The target is a carrier domain-containing protein from Nocardia terpenica.

Target sequence: MSDSVEPGADVVAWHITESWRRALGVPEIADDDDFFELGGNSLLVTRIVSYLRRELQVEVEMLQVFDTSCFGEFRSVVEESVARSKESAHER

Starting minibinder sequence: SPRESLRRTVEANFDRMEEKGLFSESQRPVVEEIRELFRQAIDAGSEEEAFRILREIRRKLEGSPLPRKVRLMVEALIILAEEFAAQ

A model of the two together, with the target as the first chain:
């Protein structure tokens, strides 16, 4: 599963959830969860960005983590970035 | 270079906070002061001087009524600058 260069949509969504779950130390993440209410901080943002770069090969700006109001919004932003990256690679 | 990469990151994030309207005109002077302190920390001639400036940024952050997202971004940038200075 983790050896794919271009993971499927289910795998992408799983990694986005995992990025928050691992960083925040919680067993589950719901779409309406707020990063800061779950105990998010600046160190954990750096961990999330690093995880997504490694596992999804997507560069997420730190402000994007701070700027989203909930997990569902964050997931949508990252999914869009991954999809755009795939389209660029495909057109080659 | 690592120094120039850090400079670009710091400047870009301050530009993004302003673009997104994350702080008011009354808060602008303290935000610009913090931005200048980052420039000085990046250009510091020693680890000791860099850390001294980064501690000053933390003190300004604690003493200023800045929005939560601005404080969190500044803290993230301090962490990155500390990692650079410790190299």

All structures and all effects of edits described here were predicted by computation, not measured.

## Round 1

The binder's first helix received R to K at position 16 and K to F at position 20. Predicted binding was essentially unchanged, so the starting design remained the baseline. K16 kept the salt bridge to target E61 but lost arginine's contact with target L63, while F20 lay against L63 as lysine had. Similar contacts probably explain the similar result.

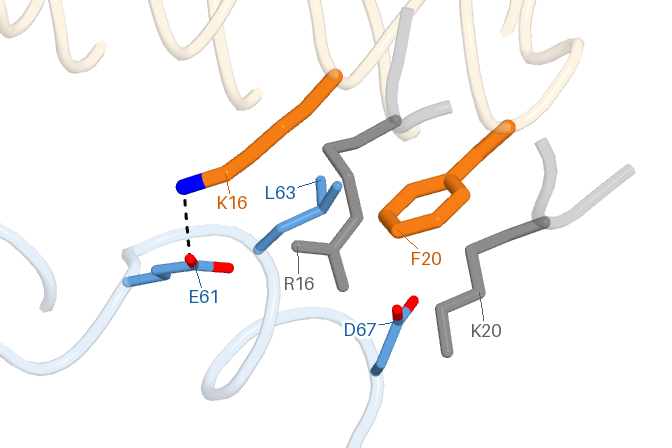
R to K at position 16 and K to F at position 20 near target E61, L63 and D67, with old side chains gray, new ones orange and target residues blue. The close-ups each come from a single predicted structure, whose polar contacts are dashed; the description keeps to bonds found in a majority of the models.

## Round 2

Three edits, N to E at position 13, K to Q at position 20 and L to M at position 72, ranked far lower and were dropped. The variant could not be placed reliably on the target, leaving its contacts unknown. L72, in the fourth helix, had nestled against target F36 and F66, and methionine may have fitted less well. E13 may also have brought charge too near the target's nonpolar M62 and L63.

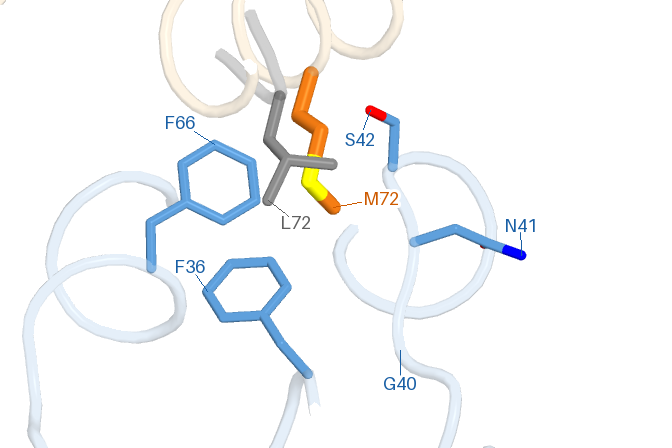
L to M at position 72, with target F36, S42 and F66.

## Round 3

Combining K to E at position 20, L to M at position 22 and L to F at position 77 gave a large predicted loss, with no dependable pose. K20 had rested on target L63, whereas L22, in a loop, and L77, in the fourth helix, only grazed L63 and M62 respectively. Either charge reversal or added bulk could have been responsible.

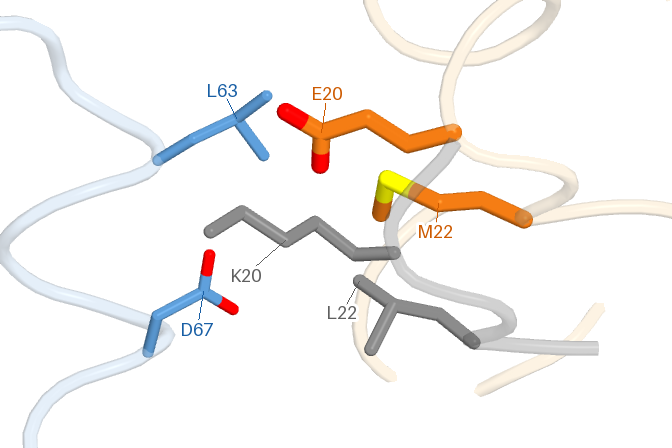
K to E at position 20 and L to M at position 22, with target L63 and D67.

## Round 4

With N to M at position 13 and E to Q at position 83, predicted binding improved, and this became the baseline. N13 had only brushed the target, but M13 reached from the first helix onto target L63 and F66. A flexible nonpolar chain plausibly suited that greasy patch, though the edit was not tested alone. Position 83 made no lasting contact before or after. Elsewhere, binder R16 gained a salt bridge to target D67, and binder M73 lost contact with M62 and L63.

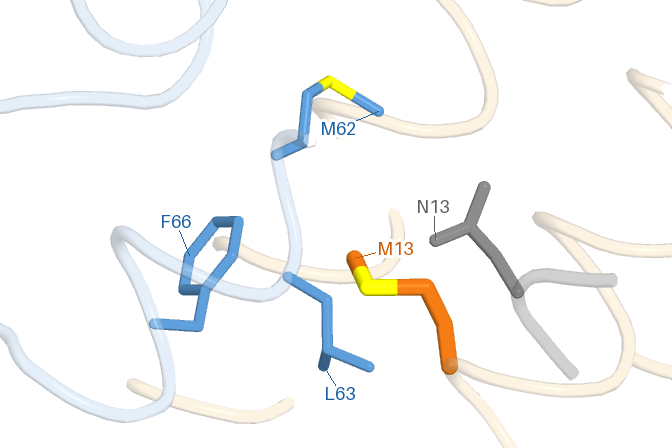
N to M at position 13, with target M62, L63 and F66.

## Round 5

The fourth-helix edits K to Q at position 69 and E to R at position 75 were expected to hurt badly, and left the pose uncertain. K69 had leaned on target F66 and hydrogen-bonded to its backbone, which the shorter glutamine may not have managed. E75 had only skimmed target S42, but reversing its charge could also have mattered.

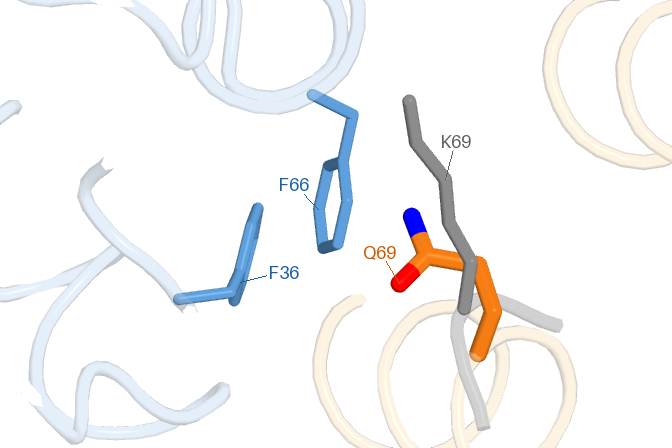
K to Q at position 69, with target F36 and F66.

## Round 6

Predicted binding was sharply reduced by M to L at position 13, I to V at position 79 and L to V at position 80. No reliable arrangement emerged. M13 had covered target L63 and F66, I79 had met S42, L43 and T46, and L80 had touched M62. All the replacements were nonpolar, suggesting that reach and shape mattered as well.

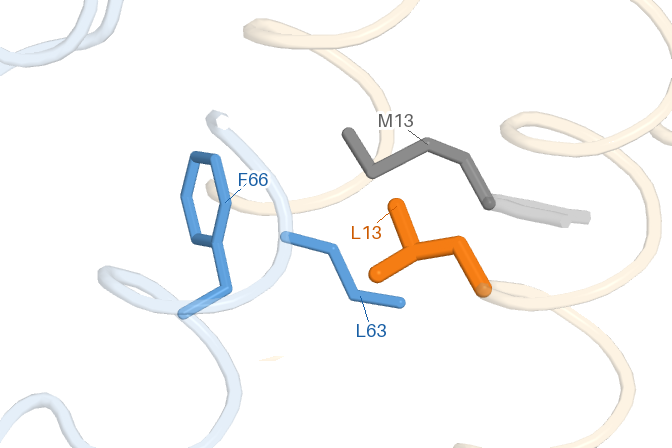
M to L at position 13, with target L63 and F66.

## Round 7

The variant with M to V at position 73 and I to A at position 79 ranked far below the baseline and had no clear placement. Both edits shortened side chains on the fourth helix. They probably left gaps where M73 had met target F66 and I79 had met target S42, L43 and T46.

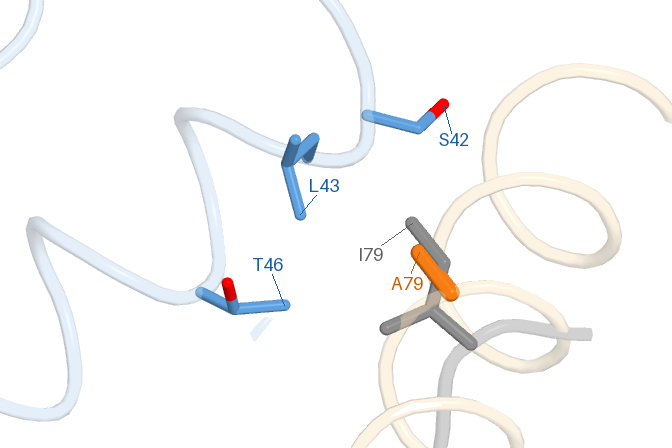
I to A at position 79, with target S42, L43 and T46.

## Round 8

A large predicted loss followed T to A at position 9, A to E at position 76 and L to Q at position 77. The pose was unresolved. Binder T9 and L77 had been at the fringe of target M62, but A76 sat directly against M62 and F66. Burying a larger, charged glutamate there is a likely cause.

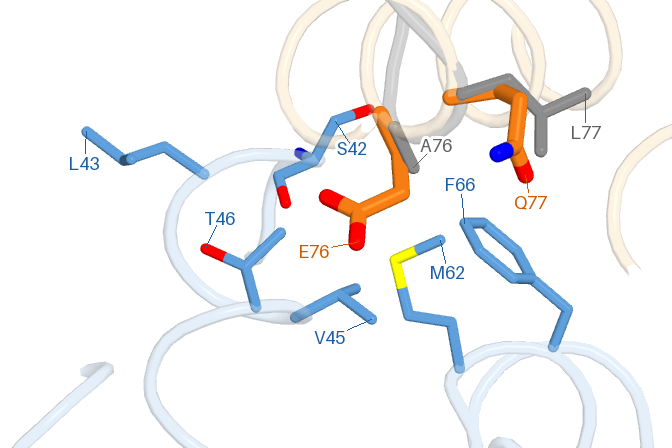
A to E at position 76 and L to Q at position 77, laid onto the earlier design's pose, with target S42, M62 and F66.

## Round 9

Introducing A to F at position 76 and L to Y at position 80 greatly reduced predicted binding, with no trustworthy pose. Both original residues had contacted target M62, and A76 also touched F66. Aromatic rings often suit nonpolar surfaces, but here they may have held the fourth helix away from the target.

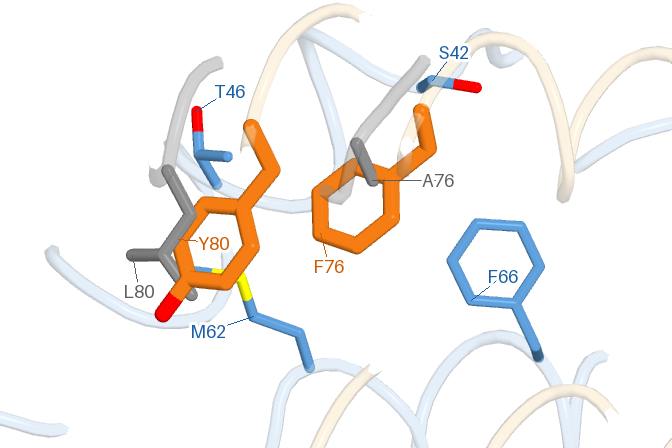
A to F at position 76 and L to Y at position 80, with target M62 and F66.

## Round 10

The pairing of L to Q at position 72 and L to K at position 80 ranked much lower and could not be docked convincingly. In the baseline, L72 lay against target F36 and N41, with a backbone hydrogen bond to S42, and L80 lay against M62. Polar replacements probably made poor partners for F36 and M62.

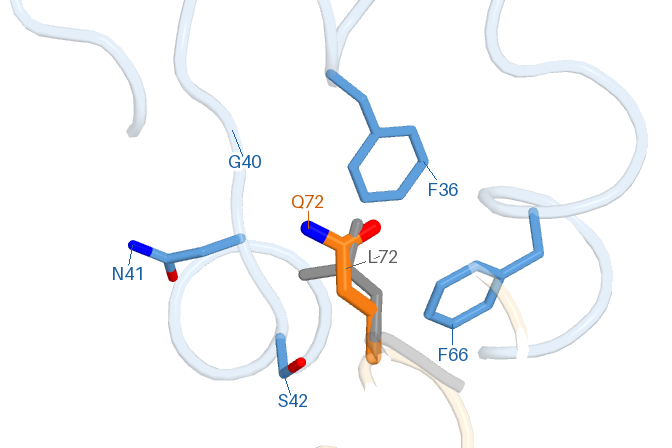
L to Q at position 72, with target F36, N41 and S42.

## Round 11

Together, R to A at position 16, L to N at position 72 and L to R at position 77 were expected to hurt severely. Their contacts could not be established. Alanine could not keep R16's salt bridge to target D67, asparagine offered target F36 less nonpolar surface, and arginine added charge near target M62. Any of these could have contributed.

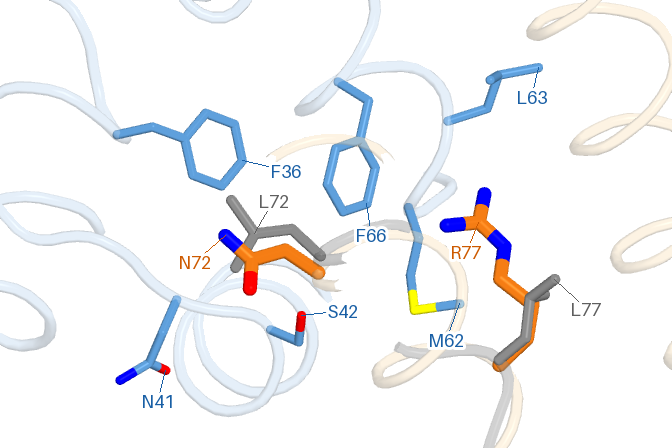
L to N at position 72 and L to R at position 77, laid onto the earlier design's pose, with target F36, M62 and F66.

## Round 12

R to K at position 16, now with E to L at position 75, produced a steep predicted loss and an uncertain pose. Lysine had been tolerated in round 1, when the salt-bridge partner was target E61. It may have been less able to span target L63 and D67, as R16 now did. Alternatively, removing the acid beside target S42 was costly.

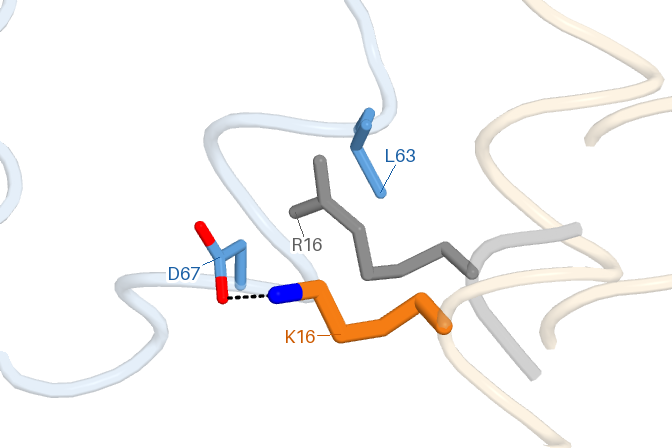
R to K at position 16, with target L63 and D67.

## Round 13

Predicted binding was heavily reduced with R to L at position 16 and A to H at position 76, and no firm placement was found. Leucine could not form the salt bridge to target D67. Histidine, like the earlier replacements for A76, probably crowded target M62 and F66.

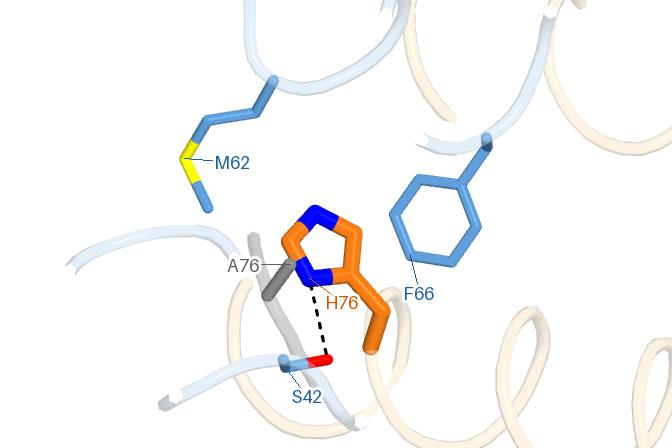
A to H at position 76, with target S42, M62 and F66.

## Round 14

The edits T to S at position 9, E to D at position 11 and F to Y at position 23 yielded a predicted gain and were carried forward. In the first helix, T9 had grazed target M62, whereas S9 grazed E61. Neither position 11 nor loop position 23 held a contact before or after. Binder M13 gained contact with target M62, and binder E75 settled against S42. This suggests a subtle reseating, but the contacts do not show which edit caused it.

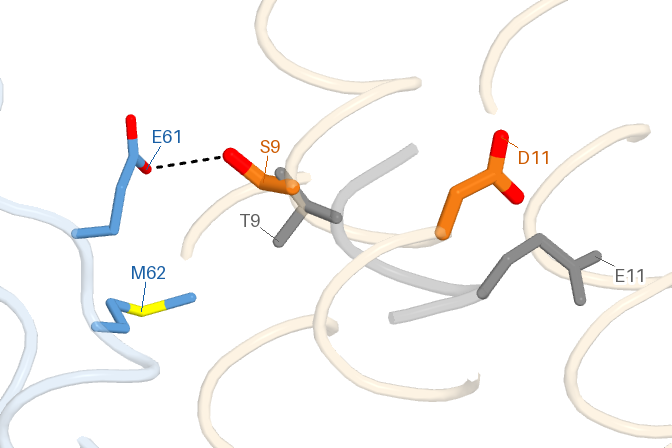
T to S at position 9 and E to D at position 11, with target E61 and M62.

## Round 15

With A to Q at position 12, L to V at position 72 and E to K at position 75, the design ranked far lower. Position 12, in the first helix, still only brushed target L63. V72 kept contact with target F36 and F66 and touched N41 and S42, but lost the backbone hydrogen bond to S42, and K75 drew away from that serine. Binder K69 shifted from F66 to F36, and binder I79 lost target L43. The fourth helix appeared less well seated.

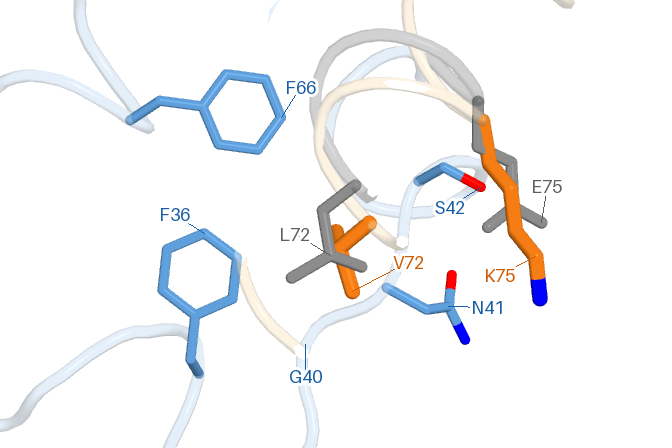
L to V at position 72 and E to K at position 75, with target F36, N41, S42 and F66.

## Round 16

E to H at position 75 plus I to V at position 79 brought a large predicted loss, without a credible pose. Both original residues had contacted target S42, and I79 also reached L43 and T46. Valine may have been too short, or histidine a poor substitute for the acid.

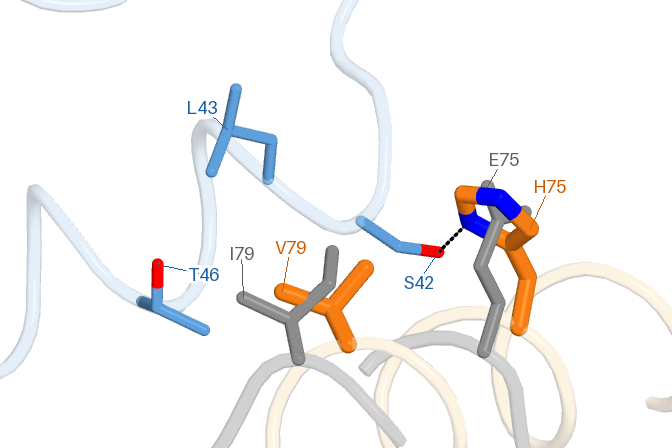
E to H at position 75 and I to V at position 79, with target S42, L43 and T46.

## Round 17

Predicted binding improved with E to R at position 18 and L to A at position 80, giving a new baseline. Position 18, in the first helix, had no persistent target contact with either residue. A80 still touched target M62, so leucine's bulk was apparently unnecessary. Alanine may have eased the fit or stabilized the helix, although the charge reversal could also have helped.

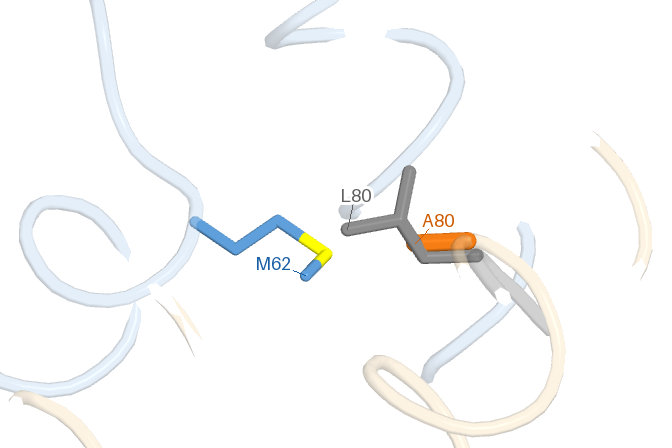
L to A at position 80, with target M62.

## The resulting design

The best design carried the edits from rounds 4, 14 and 17. It ranked far higher than the start and had a confidently predicted interface.

Final sequence: SPRESLRRSVDAMFDRMREKGLYSESQRPVVEEIRELFRQAIDAGSEEEAFRILREIRRKLEGSPLPRKVRLMVEALIIAAEQFAAQ

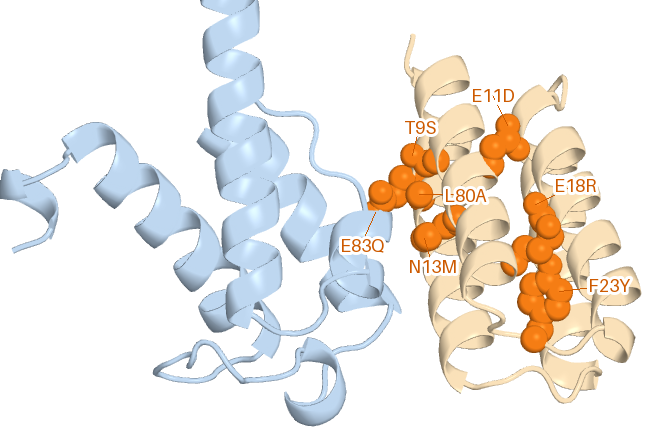
The whole final complex, with the target pale blue, the binder pale orange and side chains that differ from the start as orange spheres.

## What the target wants

The predictions favor nonpolar cover for the target's F36, M62, L63 and F66, supplied by binder M13, L72, M73, A76, L77 and A80. Binder I79 adds a close fit against target S42, L43 and T46. Size seems to matter: long at positions 13 and 73, leucine at 72, isoleucine at 79, and small at 76, with alanine sufficient at 80.

Around this core, they favor an R16 salt bridge to target D67 and hydrogen bonds from S9 to target E61 and from K69 to the backbone of target F66. They also favor E75 and L72's backbone hydrogen bond at target S42.

The predictions argue against enlarging position 76, shortening 79, making 72 polar, replacing E75, or putting charge against the nonpolar patch. Since every round combined edits, these preferences are inferences rather than isolated effects.